The starting design is an antibody Fv, modelled against a cold shock domain-containing protein from Bacillus mycoides. All structures and binding effects here are computed rather than measured, so they may be mistaken.

Target: MKTTGVCSWFQVEKGYGFIKADSGEENIFVHHTQIYSKGLKNLTVGEPLEFELTIDPNGKKIAENVTGPNGASVQGK

Starting design: VH: QVQLVESGGGLVKPGGSLRLSCAASGFTLSDHAISWVRQAPGKGLEWVGRILGKDNSFTTDYAAPVKGRFTFSRDDSKNTLYLQMSSLKTEDTALYYCTTLQIDYGEDYTWKSYWGQGTLVTVSS VL: DIQMTQSPSSLSASVGDRVTITCRASQSVSSFLNWYQQKPGKAPKFLIYAISNLAGGVPSRFRGSGSGTDFTLTISSLQPEDFATYYCQQANISSTTFGQGTKVEIK

Numbering runs sequentially along each chain, and antibody residues are labelled heavy or light. Heavy CDR-H3 lies along the target's C-terminal stretch, with Trp111 against Pro69 and its neighbours. Heavy Asp31 and Arg50 form salt bridges with target Lys38 and Glu50. Light Phe32 rests on the strands carrying target Thr4 and Pro48 to Glu50, while light Ser31 hydrogen-bonds to target Asp22. Each candidate is compared with the parent sequence, meaning the best design up to that point.

## Candidate 1: heavy L52Q

Heavy L52Q is predicted to bind far more weakly. Heavy Leu52, in CDR-H2, only grazes target Gly71, and the glutamine variant yields no reliable pose. So slight a contact doesn't explain the loss, though leucine may help support its own loop.

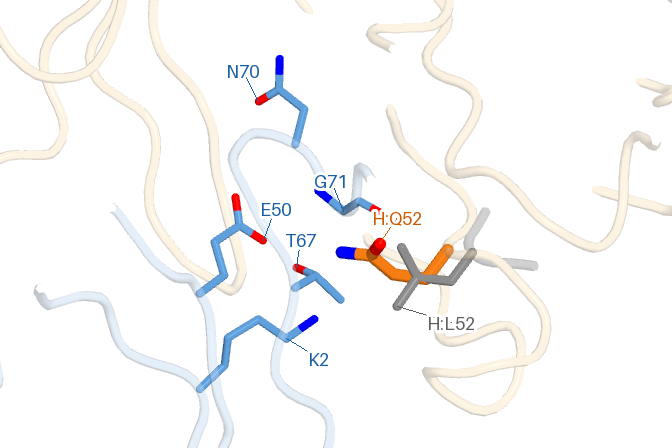
Heavy L52Q overlaid on the parent's pose near target Asn70 and Gly71, with the old side chain gray, the new one orange and target residues blue. In every panel, a dashed line is a polar contact in that particular model; the text counts only contacts that most of the models share.

## Candidate 2: heavy D108K/light S31D

Heavy D108K/light S31D is computed to be highly unfavorable. Light Ser31 hydrogen-bonds to target Asp22 through both backbone and side chain, whereas heavy Asp108 has no stable contact. The variant cannot be placed with confidence. An aspartate facing Asp22 plausibly causes repulsion, but either substitution could be responsible.

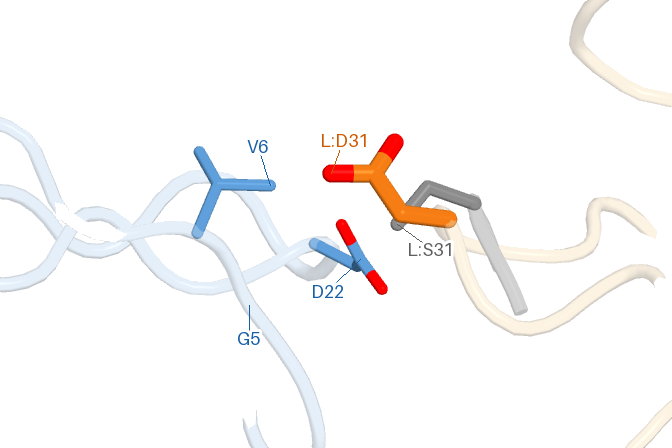
Light S31D overlaid on the parent's pose, beside target Gly5, Val6 and Asp22.

## Candidate 3: heavy Y109S

Heavy Y109S is predicted to diminish binding sharply. The tyrosine in CDR-H3 lies against Gly76 and Lys77 at the target's very end, and with serine no convincing pose emerges. Serine is probably too small to replace the surface that the ring offers these residues.

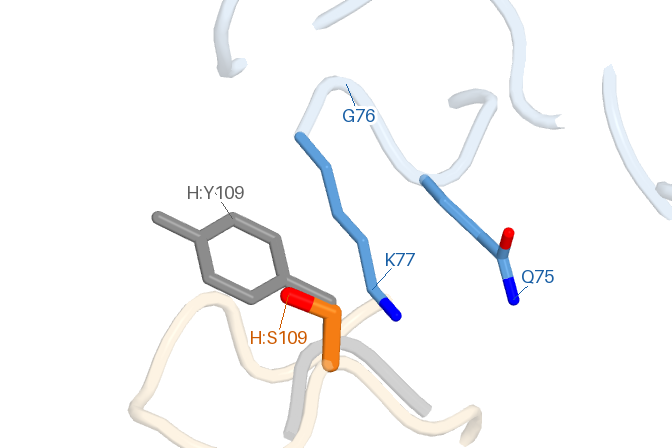
Heavy Y109S overlaid on the parent's pose, next to target Gln75, Gly76 and Lys77.

## Candidate 4: heavy W111Y/light I93V

Heavy W111Y/light I93V is predicted to bind more tightly, and becomes the parent sequence. Heavy Tyr111 retains tryptophan's contacts with target Pro69 and Gln75 and a hydrogen bond to the Ser73 backbone. It gives up Glu47, Pro48, Gly68 and Val74 but reaches Ala72. Light Val93 draws back from target Lys2.

Nearby, heavy Tyr109 gains a backbone hydrogen bond to target Gln75, and heavy Asp108 pairs with target Lys77. The smaller ring may let CDR-H3 settle more comfortably, although the two substitutions' effects cannot be separated.

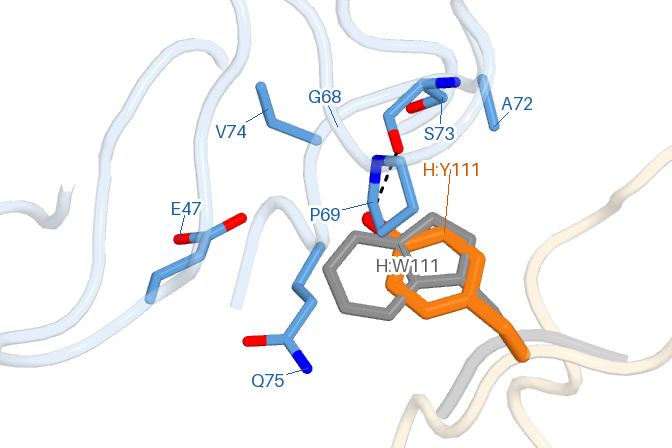
Heavy W111Y among target Pro69, Ala72, Ser73 and Gln75.

## Candidate 5: light S31Y

Light S31Y is a poorer predicted binder. Tyrosine lies against target Gly5, Val6 and Asp22, but serine's hydrogen bonds to Asp22 disappear. The added packing apparently doesn't compensate, which suggests that this spot suits a small, uncharged hydrogen-bond donor.

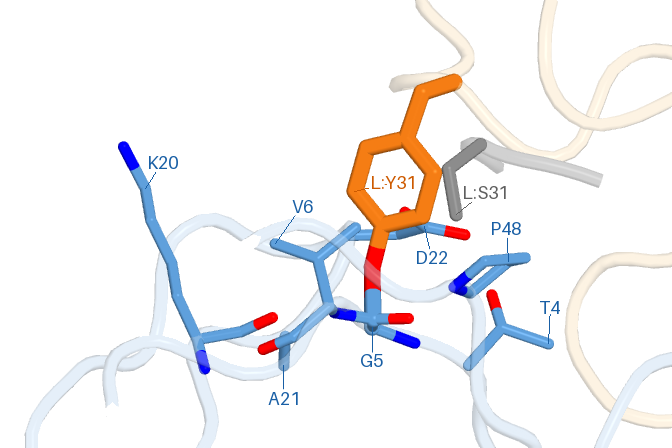
Light S31Y with target Gly5, Val6 and Asp22.

## Candidate 6: heavy N56L

Heavy N56L is predicted to be beneficial, and is carried forward. Asparagine at this CDR-H2 position touches only target Tyr36, while leucine extends to Asn65 and Thr67 as well. A nonpolar side chain probably covers this patch at a lower cost in shedding water. Elsewhere, heavy Ser35 gains a hydrogen bond to target Asn70, and the salt bridge from heavy Asp108 is lost.

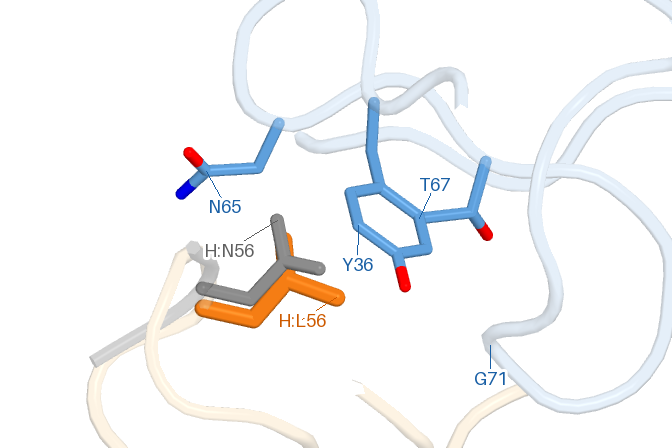
Heavy N56L beside target Tyr36, Asn65 and Thr67.

## Candidate 7: heavy D55E/light S30I

Heavy D55E/light S30I is predicted to be neutral, so the parent sequence stays. Heavy Glu55 leans on target Tyr36 just as aspartate does, and light Ile30 meets target Asp22 as serine does. Neither larger side chain finds a new partner, which fits the lack of change.

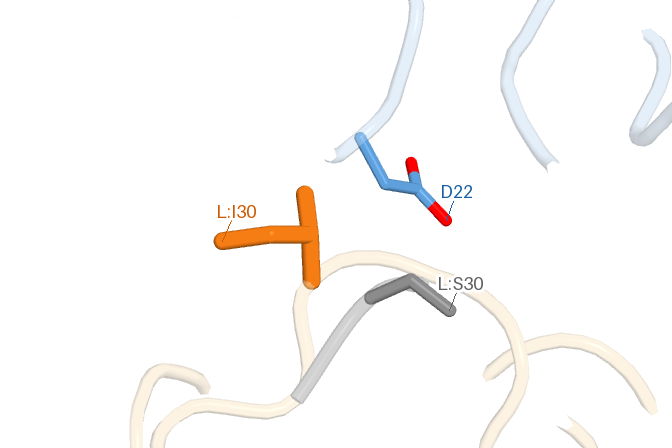
Light S30I near target Asp22, with the parent overlaid on the candidate's pose.

## Candidate 8: heavy L56I/light F32L

Heavy L56I/light F32L is computed to be unfavorable. Heavy Ile56 keeps target Tyr36 and Asn65 but misses Thr67. Light Leu32 holds on to target Thr4 and Pro69 while losing Pro48, Leu49 and Glu50, which the flat phenyl ring covers. Both positions lose packing, so either or both may account for the decline.

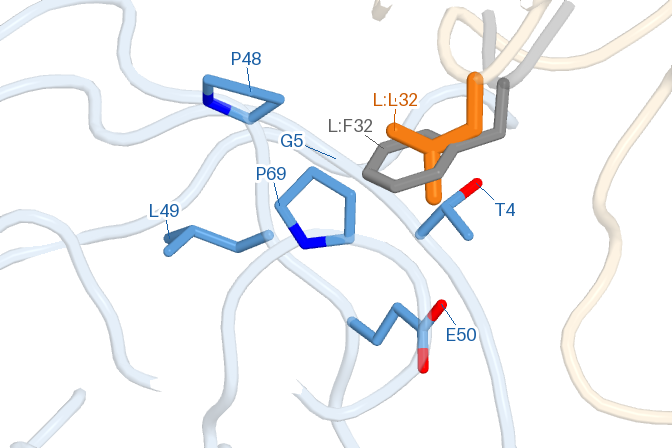
Light F32L with target Thr4, Pro48, Leu49, Glu50 and Pro69.

## Candidate 9: light S30G/N92Y

Light S30G/N92Y is predicted to boost binding, and this pair joins the parent sequence. In CDR-L3, light Asn92 has no lasting contact, whereas Tyr92 rests against target Asp22. Light Gly30 largely withdraws from that same residue. Glycine may be making room for the ring, though neither substitution is tested alone. The gain comes despite losing the salt bridge between heavy Asp61 and target Lys2.

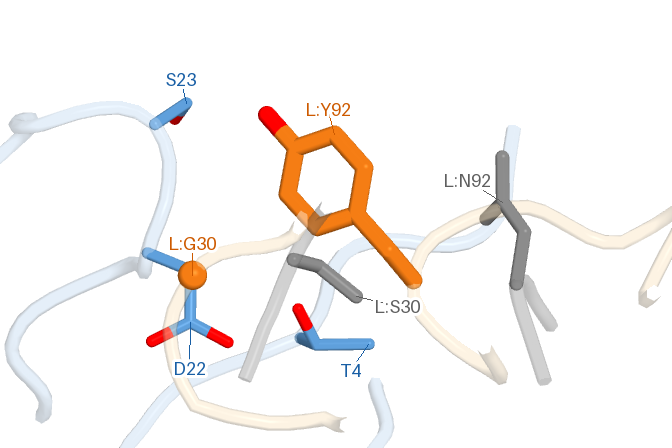
Light N92Y and S30G around target Thr4, Asp22 and Ser23.

## Candidate 10: heavy L56Y/light F32Y

Heavy L56Y/light F32Y is a much poorer predicted binder. In the parent, heavy Leu56 covers target Tyr36, Asn65 and Thr67, and light Phe32 sits on the target's strands. The double tyrosine variant has no dependable pose. A bulky ring at the first site or a buried hydroxyl at the second could disrupt the fit.

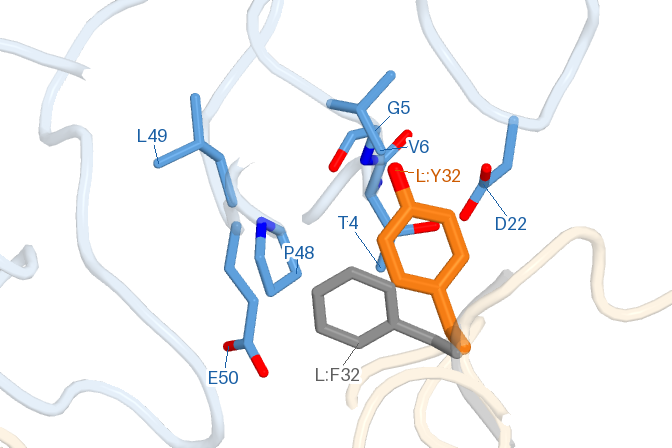
Light F32Y overlaid on the parent's pose, near target Thr4, Pro48, Leu49 and Glu50.

## Candidate 11: heavy D55E/D108N

Heavy D55E/D108N leaves predicted binding essentially unchanged, and is not kept. Heavy Glu55 again rests on target Tyr36. Heavy residue 108 only brushes target Lys77 as either aspartate or asparagine, so its negative charge appears to contribute little in this parent.

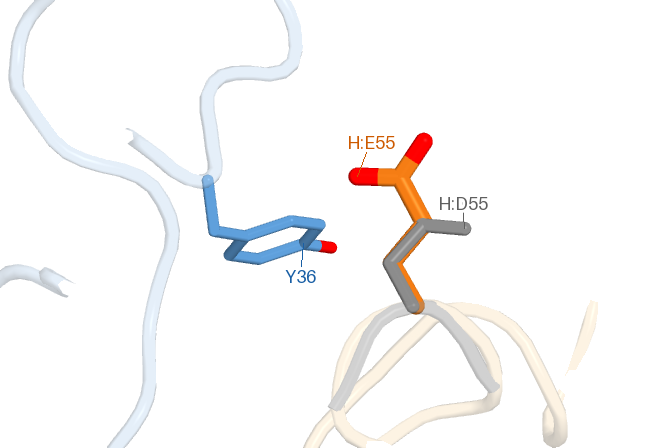
Heavy D55E next to target Tyr36.

## Candidate 12: heavy L52R/light Y92A

Heavy L52R/light Y92A is predicted to be strongly deleterious. Heavy Arg52 finds no stable partner in place of leucine's faint contact with target Gly71. Light Ala92 gives up the packing on target Asp22 and merely skims Lys2 and Thr4. Losing the ring may hurt, but so may a polar residue at heavy 52, as with the earlier glutamine.

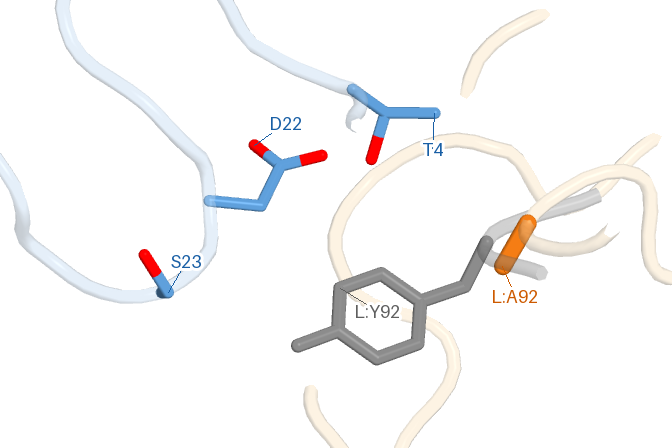
Light Y92A with target Thr4, Asp22 and Ser23.

## Candidate 13: heavy I103M/Y109W

Heavy I103M/Y109W is computed to be about neutral, and the parent sequence stands. Heavy Met103 keeps target Gln75 but loses Val74. Heavy Trp109 preserves the backbone hydrogen bond to target Gln75 and the packing on Lys77, and trades packing on Gln75 for a hydrogen bond to the Gly76 backbone. Set beside the serine result, this suggests that position 109 needs a large ring, though not necessarily tyrosine.

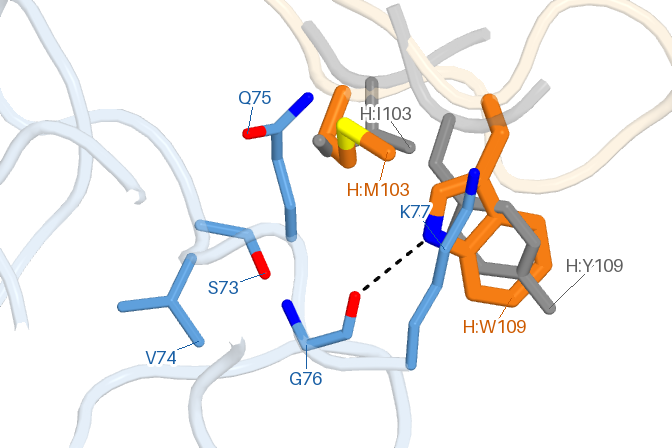
Heavy Y109W and I103M along target Val74, Gln75, Gly76 and Lys77.

## Candidate 14: heavy I103V/light Y49G

Heavy I103V/light Y49G is predicted to bind much more weakly. Heavy Val103 stays on target Gln75 and swaps Val74 for Ser73. Glycine at light 49, a framework position, removes the ring that lies against target Pro48. Aromatic rings pack well on proline, so that loss is the likelier cause, although the valine may contribute.

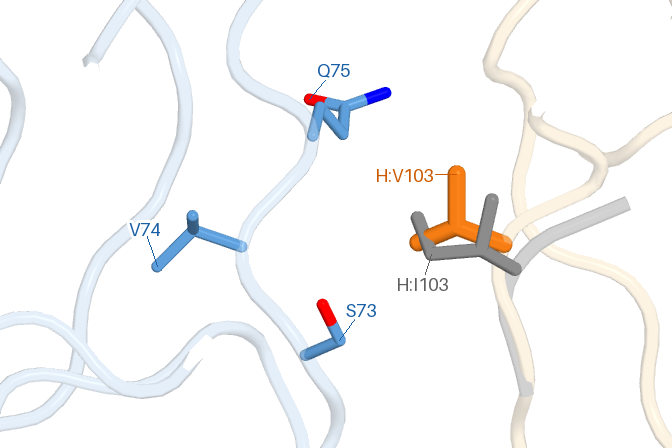
Heavy I103V beside target Ser73, Val74 and Gln75.

## Candidate 15: light G30Y/A91G

Light G30Y/A91G is predicted to diminish binding greatly. Light Tyr30 adds packing on target Asp22 and Ser23, while light residue 91 exchanges a marginal contact with target Thr4 for one with Lys2. Farther away, heavy Ser35 and Arg50 let go of target Asn70, and heavy Leu56 loses target Thr67. Crowding near light Tyr92 or a looser CDR-L3 might be shifting the whole Fv.

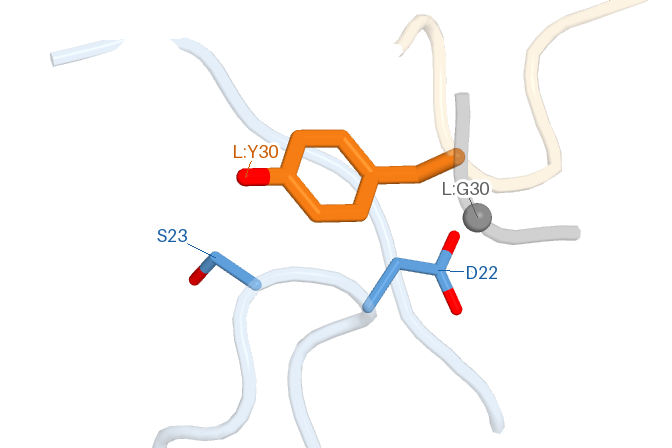
Light G30Y with target Asp22 and Ser23.

## Candidate 16: light F32W

Light F32W is computed to be very unfavorable. Tryptophan keeps all of phenylalanine's partners, adds target Pro69 and hydrogen-bonds to target Asp22. However, light Ser31 loses its backbone hydrogen bond to Asp22, and heavy Tyr109 loses its own to target Gln75. The larger ring seems to displace its surroundings, so extra contacts at one residue can mislead.

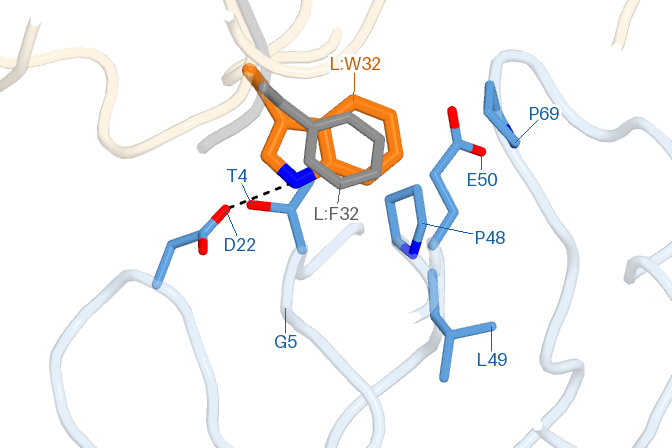
Light F32W among target Thr4, Asp22, Pro48, Glu50 and Pro69.

## Candidate 17: heavy S35K/light Y92G

Heavy S35K/light Y92G is a far poorer predicted binder. Heavy Lys35 presses against target Asn70 without serine's hydrogen bond, probably putting a long, charged side chain where there is little room. Light Gly92 loses tyrosine's contact with target Asp22. Either change could explain the drop.

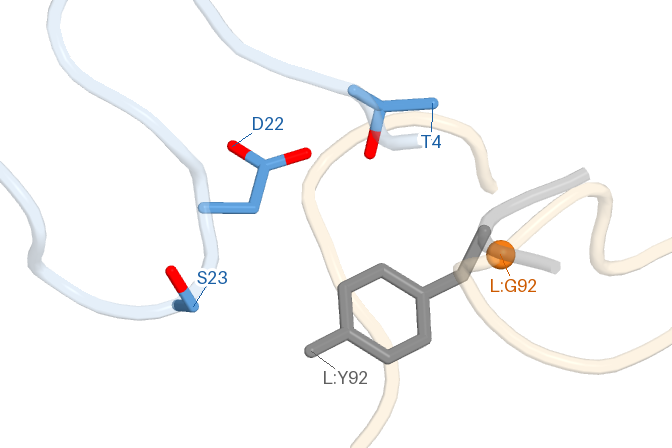
Light Y92G near target Thr4, Asp22 and Ser23.

## Candidate 18: heavy Y105F

Heavy Y105F is predicted to be neutral, and is not adopted. Removing the hydroxyl costs the hydrogen bond to the backbone of target Gly39, but phenylalanine packs on Lys38 and Gly39 instead. The two kinds of contact appear roughly interchangeable here.

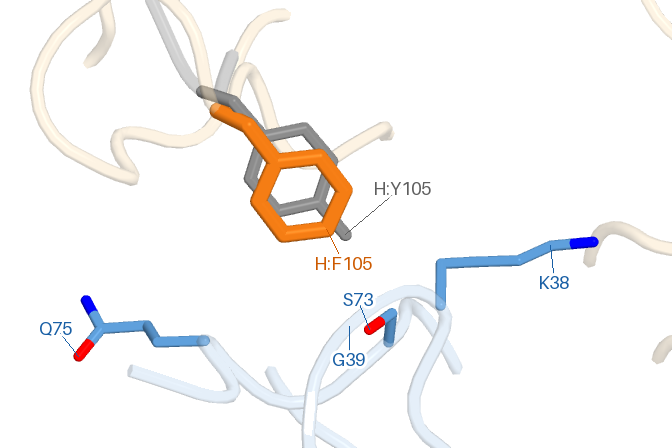
Heavy Y105F beside target Lys38 and Gly39.

## The resulting design

The best design overall is candidate 9, which carries heavy N56L/W111Y and light S30G/N92Y/I93V. It is predicted to bind far more tightly than the starting design, with a confidently modelled interface.

Final design: VH: QVQLVESGGGLVKPGGSLRLSCAASGFTLSDHAISWVRQAPGKGLEWVGRILGKDLSFTTDYAAPVKGRFTFSRDDSKNTLYLQMSSLKTEDTALYYCTTLQIDYGEDYTYKSYWGQGTLVTVSS VL: DIQMTQSPSSLSASVGDRVTITCRASQSVGSFLNWYQQKPGKAPKFLIYAISNLAGGVPSRFRGSGSGTDFTLTISSLQPEDFATYYCQQAYVSSTTFGQGTKVEIK

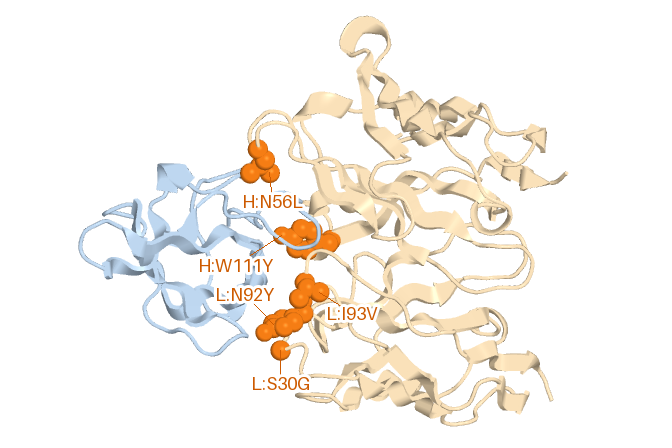
The whole final complex, with the target pale blue, the binder pale orange and side chains that differ from the start shown as orange spheres.

## What this target wants

The predictions favor aromatic side chains of well-matched size. Along the target's C-terminal stretch, that means tyrosine at heavy 111 and tyrosine or tryptophan at heavy 109. On the strands around target Pro48, it means light Phe32 and probably light Tyr49. Leucine at heavy 56 suits the patch formed by target Tyr36, Asn65 and Thr67.

Target Asp22 is best served in these models by light Ser31 for hydrogen bonding, with light Tyr92 and Gly30 alongside. Heavy Ser35 offers a small polar partner to target Asn70. The salt bridges from heavy Asp31 and Arg50 persist in the final design, but their importance is untested. Heavy 55, 105 and 108 appear to tolerate conservative substitutions.

The predictions argue against glutamine at heavy 52, serine at heavy 109, tyrosine at light 31 and tryptophan at light 32. Paired substitutions also suggest, less firmly, avoiding an acid facing target Asp22, lysine at heavy 35, and removal of the rings at light 49 and 92. Added bulk is favored only where it fits without disturbing the hydrogen bonds around it.